Client: The target is single-stranded DNA-binding protein from an Acidimicrobiales bacterium: MNVVVLHGTLSSDAVTRALPSGDRLVQLELTIREAGSPTASVPLAWIGAPARATSWLAGTELVVRGRVQRRFFRVSGTTSSRTEVVVEAAVPARQRARASALVRAASVVLADGSETDALEVR

The starting antibody Fv, numbered sequentially along each chain, is: VH: EVQLLESGGGLVQPGGSLRLSCAASGFTFSDSNMNWVRQAPGKGLEWVSSIRGADGITYYADSLKGRFTISRDNSKNTLYLQMNSLRAEDTAVYYCARYGKRGFDIWGQGTLVTVSS VL: QSVLTQPPSASGTPGQRVTISCTGTSSNFGALFGVSWYQQLPGTAPKLLIYGDNKRPSGVPNRFSGSKSGTSASLAISGLRSEDFADYYCGTDDYKKIALVFGGGTRLEIK

A model of the two together, with the target as the first chain:
Amino acid sequence: MNVVVLHGTLSSDAVTRALPSGDRLVQLELTIREAGSPTASVPLAWIGAPARATSWLAGTELVVRGRVQRRFFRVSGTTSSRTEVVVEAAVPARQRARASALVRAASVVLADGSETDALEVR
Amino acid sequence: EVQLLESGGGLVQPGGSLRLSCAASGFTFSDSNMNWVRQAPGKGLEWVSSIRGADGITYYADSLKGRFTISRDNSKNTLYLQMNSLRAEDTAVYYCARYGKRGFDIWGQGTLVTVSS
Amino acid sequence: QSVLTQPPSASGTPGQRVTISCTGTSSNFGALFGVSWYQQLPGTAPKLLIYGDNKRPSGVPNRFSGSKSGTSASLAISGLRSEDFADYYCGTDDYKKIALVFGGGTRLEIK
């Protein structure tokens, strides 16, 4: 089970790449700020992103649902890694109804599939 | 109804040039992302090059960049591959293929290119 | 050589089920794109069997199925028939190289 929900602000403009498959890849850099914590920067990759994501600028506030992926590779004989989030859905945070629906969809993925169990507290 | 037909293969000497053609029919060629995929004798499939329908952007496998040029003529529903500075390792069957909804959904029969002295 | 790793061969008997694996690396395979599978019968061009990890195009029998978990994908063929003797290839995008890539292929023999 690999589900993540992020709320943050773009630190740079969206970068769009055309793929040989015909798909659109939109790459984003999301900055997450929480009180009392160091600033986190999260690279996002969105295959099949909607056209309006291509115009998102630095400063755009987003709510994102996706999955975490960590890649390992060698650089000059040393093993390195890069963590990124593969986007499944993202919306501007000011679109509150859509942002709430996005978060609820993540909760459904985490459910064990029993509605009666979801109502019980131990 | 839906067809891709390659032509232009043959025997060529190392260092030579060859131009492959692929005639398309039965679908809207100008909207389609078209590709060359090759297969050396007894070996697996290797993607060579793509050209997008929407904007004509081209892509090449790293090992072939600079020697091969993909192009298309939408008025003739034809895809091309210009191959220059041919080497023995370029000997293969060359397939024309459309990349459809997340896969190569239409393939031609292939044309054989043999690079030999 | 190939970006995606497949066993070079597999075998089964008529009526049985066989699986063919396809493994990328976290840097190359990248679970970011759907995996497709292709059948190549002897002397013929490849044919699309599966796209988007587990979807069948029209005309492909439901005894062919696909799955993916992490950087590993599988093609399953149930109810094996003698006409399933072929080479099978996985394929996907590599968004870092901006390239399409194939596995090395698996020859399935029916005994």

Consultant: Every structure and outcome here comes from computed predictions, with nothing measured.

Client: How do you rate light-chain S27W: helps, hurts, or neutral?

Consultant: It is predicted to hurt, so the starting design remains the running best. Light-chain Ser27 only grazes target Arg71. Tryptophan may be too bulky there, but the mutant cannot be placed reliably on the target, leaving the cause uncertain.

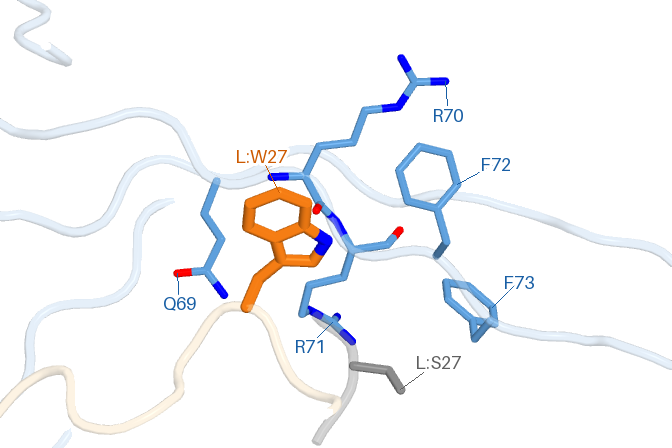
Light-chain S27W laid onto the earlier pose, with the old side chain gray, the new one orange and target Gln69 through Phe73 blue. In every panel, a dashed line is a polar contact in that particular model; a bond that most other predictions lack is treated as absent in the text.

Client: Does light-chain G34R make the antibody less effective at binding?

Consultant: No, it is predicted to be more effective, and becomes the running best. Glycine has no steady contact, whereas arginine forms a salt bridge with target Asp23, the likely source of the gain. Light-chain Leu100 also settles against target Ser21.

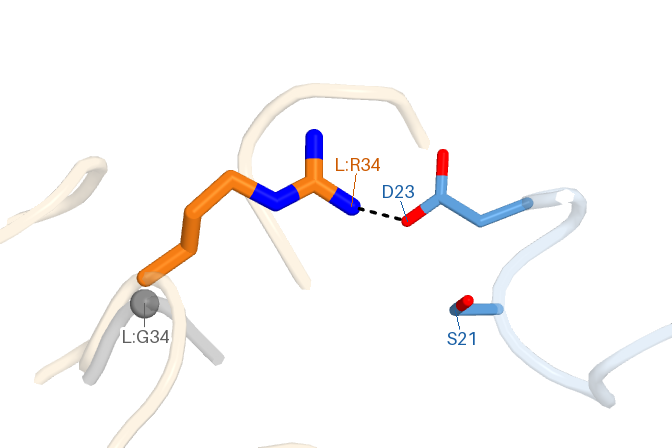
Light-chain G34R with target Ser21 and Asp23.

Client: What is the verdict on light-chain N28D/F29V/F33N?

Consultant: Neutral in the prediction, so none is kept. Light-chain positions 28 and 29 lose faint contacts around target Arg71. Light-chain Asn33 touches target Ile47, as phenylalanine does, and adds a hydrogen bond to target Asp23, without a net benefit.

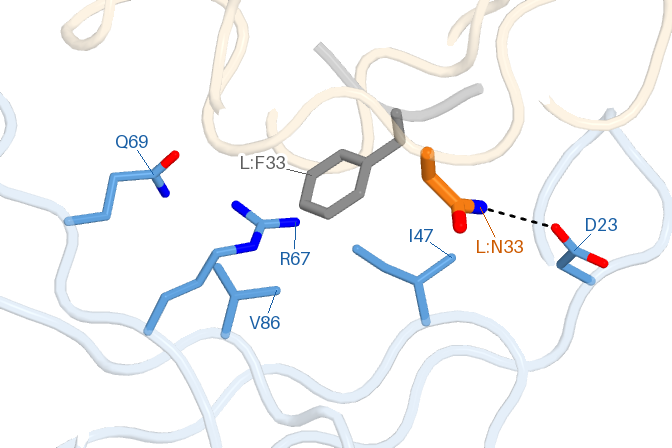
Light-chain F33N with target Asp23 and Ile47.

Client: After heavy-chain Y59L with light-chain F29Y/K96R, does binding go down?

Consultant: Yes, predicted binding drops, and the running best stands. Heavy-chain Tyr59 lies along target Ala18, Leu19 and Pro20 and hydrogen-bonds to the Ala18 backbone; leucine retains only Pro20. Light-chain Arg96 trades lysine's salt bridge with target Glu84 for contact with Arg71, while light-chain Tyr29 stays marginal. Either lost polar bond could matter.

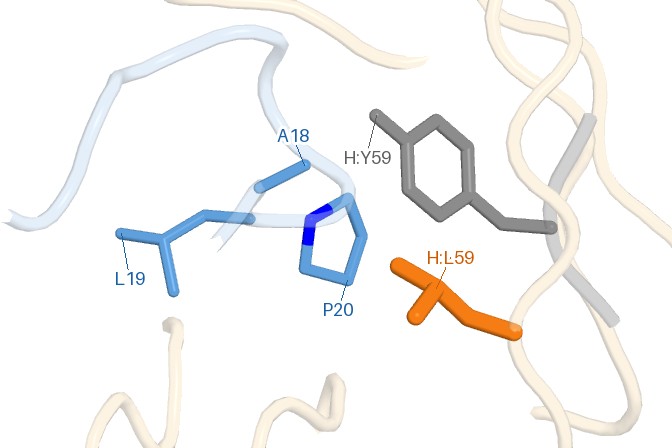
Heavy-chain Y59L with target Ala18, Leu19 and Pro20.

Client: Does light-chain Y95P help, hurt, or do neither?

Consultant: It hurts in the prediction and is dropped. Light-chain Tyr95 rests against target Leu25, Ala45 and Ile47 while hydrogen-bonding to Gln69 and Glu84. Proline keeps only Ile47, presumably because it cannot span this hydrophobic patch or bond to its polar edge.

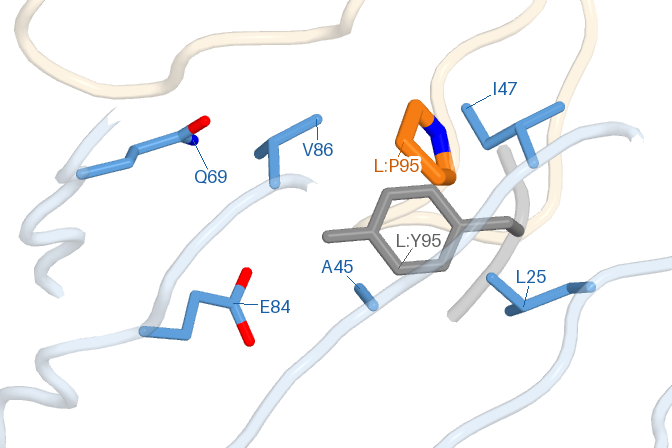
Light-chain Y95P with target Leu25, Ala45, Ile47, Gln69 and Glu84.

Client: Does light-chain L32F/D53N/D93L render the binder less effective?

Consultant: No, it is modelled as more effective, and all three join the running best. Light-chain Asp93 hydrogen-bonds to target Ser21 but sits near the similarly charged Asp23. Leucine removes that likely repulsion and nestles against target Leu19, Pro20 and Ser21. Light-chain position 32 has no steady contact either way, and light-chain Asn53 just brushes target Asp117. No substitution's share is isolated.

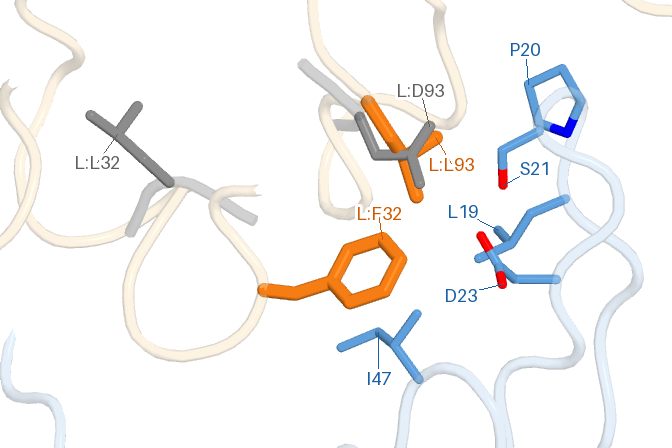
Light-chain L32F/D93L with target Leu19, Pro20, Ser21, Asp23 and Ile47.

Client: Your verdict on heavy-chain G53A with light-chain F33I/K96R?

Consultant: Computed as neutral, so they are set aside. Heavy-chain position 53 stays out of contact, while light-chain Ile33 reaches target Ile47, which phenylalanine no longer steadily touches. Light-chain Arg96 keeps the salt bridge to target Glu84 and adds contacts with Gln69 and Arg71. Light-chain Lys68 approaches target Arg67, a possible offsetting repulsion.

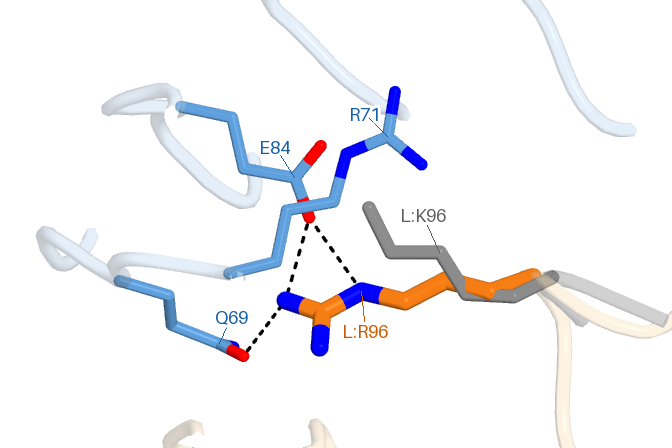
Light-chain K96R with target Gln69, Arg71 and Glu84.

Client: With light-chain K96R alone, does binding fall?

Consultant: No, predicted binding stays level, and the running best is unchanged. Both side chains pair with target Glu84 beside the positive Arg71. Arginine also leans on that residue and hydrogen-bonds to target Gln69, while light-chain Arg34 meets target Leu119. These extras apparently add little.

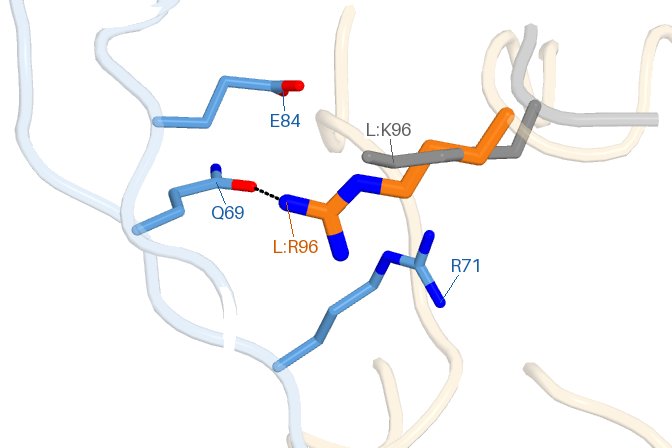
Light-chain K96R beside target Gln69, Arg71 and Glu84.

Client: How would you rate light-chain F29V/F33I/K96R?

Consultant: It is predicted to help, and becomes the running best. Light-chain Ile33 gains target Ile47, and light-chain Arg96 lies against target Arg71 while keeping the Glu84 bridge. Light-chain position 29 has no steady contact before or after, yet light-chain Phe32 now meets target Val86 and Val87, and light-chain Ser26 meets target Gln69. The smaller valine may let the loop settle differently, but the gain belongs to the combination.

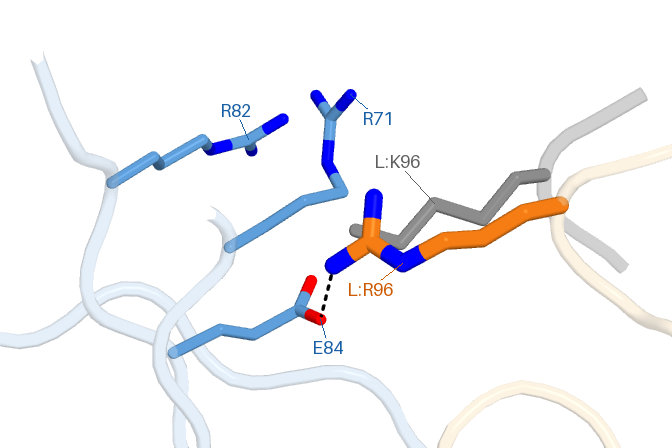
Light-chain K96R with target Arg71, Arg82 and Glu84.

Client: Is the binder less effective with heavy-chain S50M/Y59F and light-chain R34K?

Consultant: Yes, far less effective by prediction, so none carries forward. Heavy-chain Met50 presses closer to target Pro20, but heavy-chain Phe59 lacks the hydroxyl that bonds to the target Ala18 backbone, and heavy-chain Arg52 releases target Ala18 and Leu19. Light-chain Lys34 pairs with target Asp117 instead of Asp23. Any of these losses could contribute.

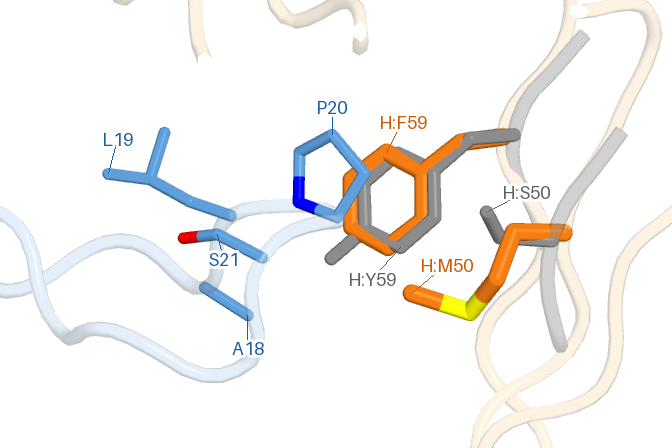
Heavy-chain S50M/Y59F with target Ala18 through Ser21.

Client: What is the verdict on light-chain Y95M?

Consultant: Strongly detrimental in the prediction, so tyrosine stays. Methionine keeps target Leu25 and Ile47 and adds Leu19, but loses Ala45 and the hydrogen bond to Glu84. Neighbouring light-chain contacts also rearrange. Together with the proline mutant, this suggests the site favors a ring with a polar tip.

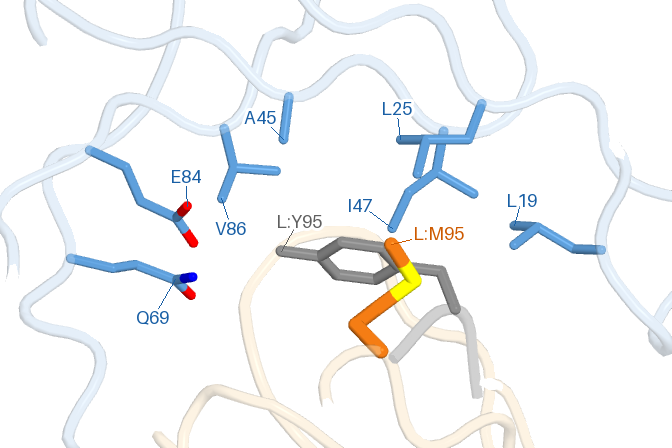
Light-chain Y95M with target Leu19, Leu25, Ala45, Ile47 and Glu84.

Client: After heavy-chain D55Y/Y59W with light-chain G30R, does binding go down?

Consultant: Yes, predicted binding falls sharply, and the running best holds. Light-chain Gly30 hydrogen-bonds through its backbone to target Arg67; arginine loses that bond, perhaps through bulk or charge repulsion. Heavy-chain Tyr55 loses a faint touch on target Ala18, while heavy-chain Trp59 keeps the hydrogen bond there. The pose shifts, with heavy-chain Arg52 letting go and heavy-chain Asn33 bonding to the target Pro20 backbone.

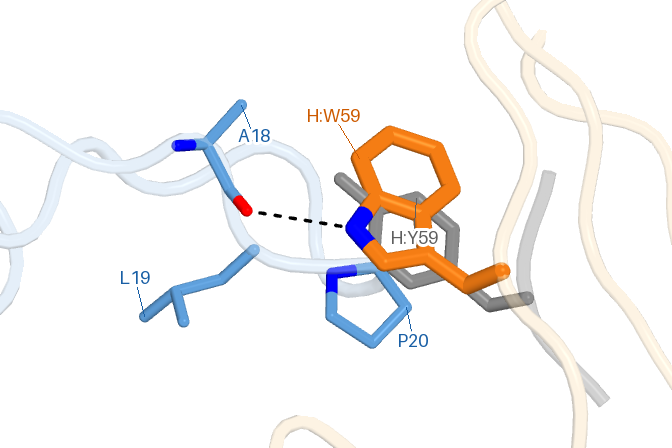
Heavy-chain Y59W with target Ala18, Leu19 and Pro20.

Client: And heavy-chain Y59W alone: helps, hurts, or neutral?

Consultant: Neutral as modelled, and it is not adopted. Like tyrosine, tryptophan covers target Leu19 and Pro20 and donates a hydrogen bond to the Ala18 backbone. Heavy-chain Arg52 loses its contacts here too, so the previous mutant's drop probably involves heavy-chain D55Y, light-chain G30R or both.

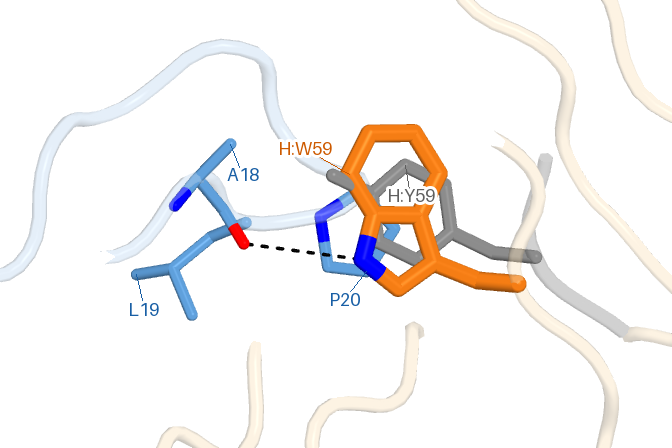
Heavy-chain Y59W beside target Ala18, Leu19 and Pro20.

Client: Does heavy-chain N33S/Y99A with light-chain L100R make the binder less effective?

Consultant: Yes, it is predicted to be much less effective, and is discarded. Heavy-chain Ala99 loses tyrosine's contact with target Ser21, and heavy-chain Ser33 skims less of that target loop. Light-chain Arg100 retains target Pro20 and Ser21 and adds a hydrogen bond to the Pro20 backbone. Removing a ring or burying a charge could be responsible.

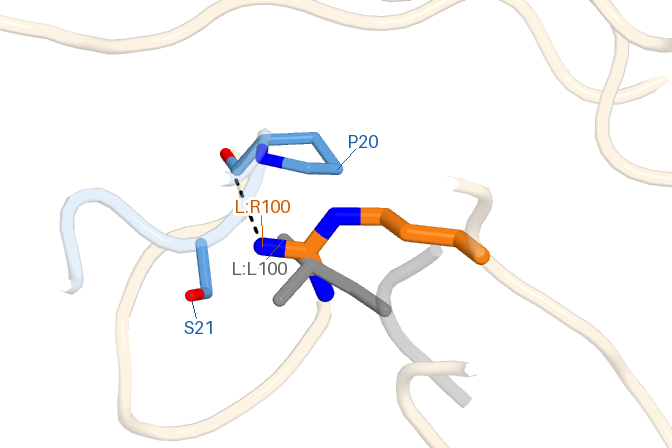
Light-chain L100R with target Pro20 and Ser21.

Client: Your verdict on light-chain A99S?

Consultant: Neutral by prediction, so alanine stays. Both residues only graze target Pro20, and the added hydroxyl finds no target partner.

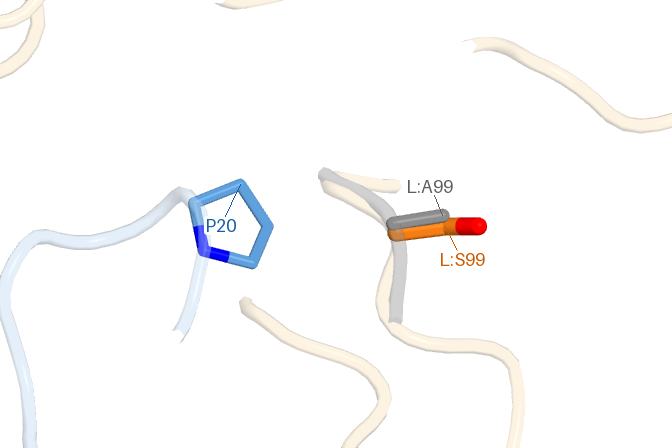
Light-chain A99S with target Pro20.

Client: Does binding decline after light-chain I98L?

Consultant: No, computed binding stays level, and isoleucine remains. Leucine keeps target Arg17 but loses Leu19. Light-chain Asn53 gains a hydrogen bond to target Asp117 as light-chain Ser26 leaves target Gln69, so the changes may cancel.

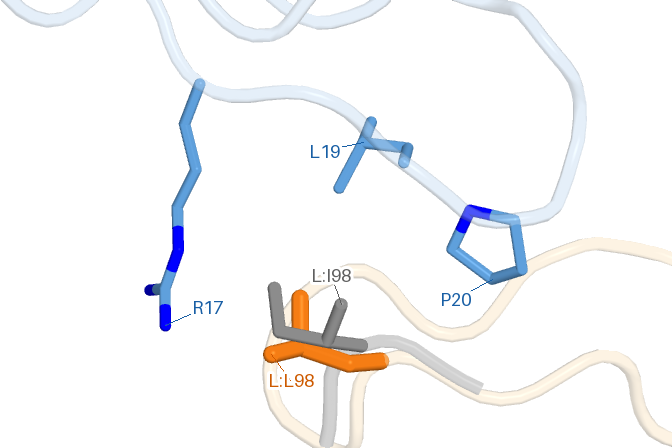
Light-chain I98L with target Arg17, Leu19 and Pro20.

Client: Which design is best overall?

Consultant: The one with light-chain F29V/L32F/F33I/G34R/D53N/D93L/K96R and the original heavy chain. It is predicted to be far better than the start, with a confidently modelled interface: VH: EVQLLESGGGLVQPGGSLRLSCAASGFTFSDSNMNWVRQAPGKGLEWVSSIRGADGITYYADSLKGRFTISRDNSKNTLYLQMNSLRAEDTAVYYCARYGKRGFDIWGQGTLVTVSS VL: QSVLTQPPSASGTPGQRVTISCTGTSSNVGAFIRVSWYQQLPGTAPKLLIYGNNKRPSGVPNRFSGSKSGTSASLAISGLRSEDFADYYCGTLDYRKIALVFGGGTRLEIK

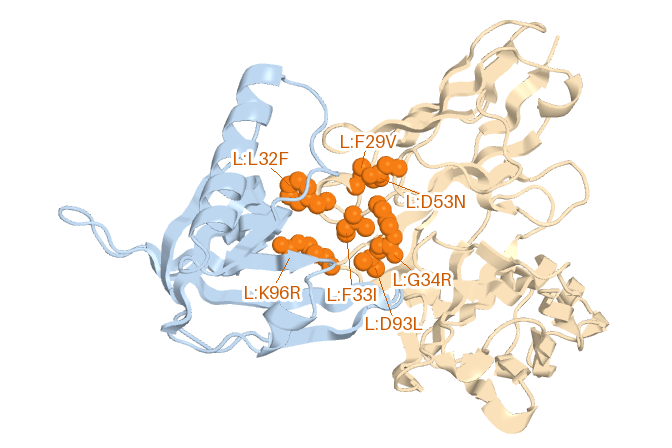
The final complex, with the target pale blue, the binder pale orange and the changed side chains as orange spheres.

Client: What does this target want from a binder?

Consultant: The predictions favor enclosing target Leu19, Pro20 and Ser21 with hydrophobic and aromatic side chains: light-chain Leu93, Ile98 and Leu100, and heavy-chain Tyr59 and Tyr99. Heavy-chain position 59 appears to suit an aromatic hydrogen-bond donor, either tyrosine or tryptophan. Target Asp23 favors arginine at light-chain 34, and probably no acid at light-chain 93.

On the neighbouring strands, the predictions favor light-chain Tyr95, covering target Leu25, Ala45 and Ile47 while bonding to Glu84, with lysine or arginine at light-chain 96 pairing with the same glutamate. Light-chain Phe32 and Ile33, in combination with Val29, extend the hydrophobic contact over target Val86, Val87 and Ile47.

They argue most directly against proline or methionine at light-chain 95 and tryptophan at light-chain 27. Combined mutants suggest, less certainly, that a design should avoid losing the donor at heavy-chain 59, the ring at heavy-chain 99 or the bridge to target Asp23, and avoid arginine at light-chain 30 or 100.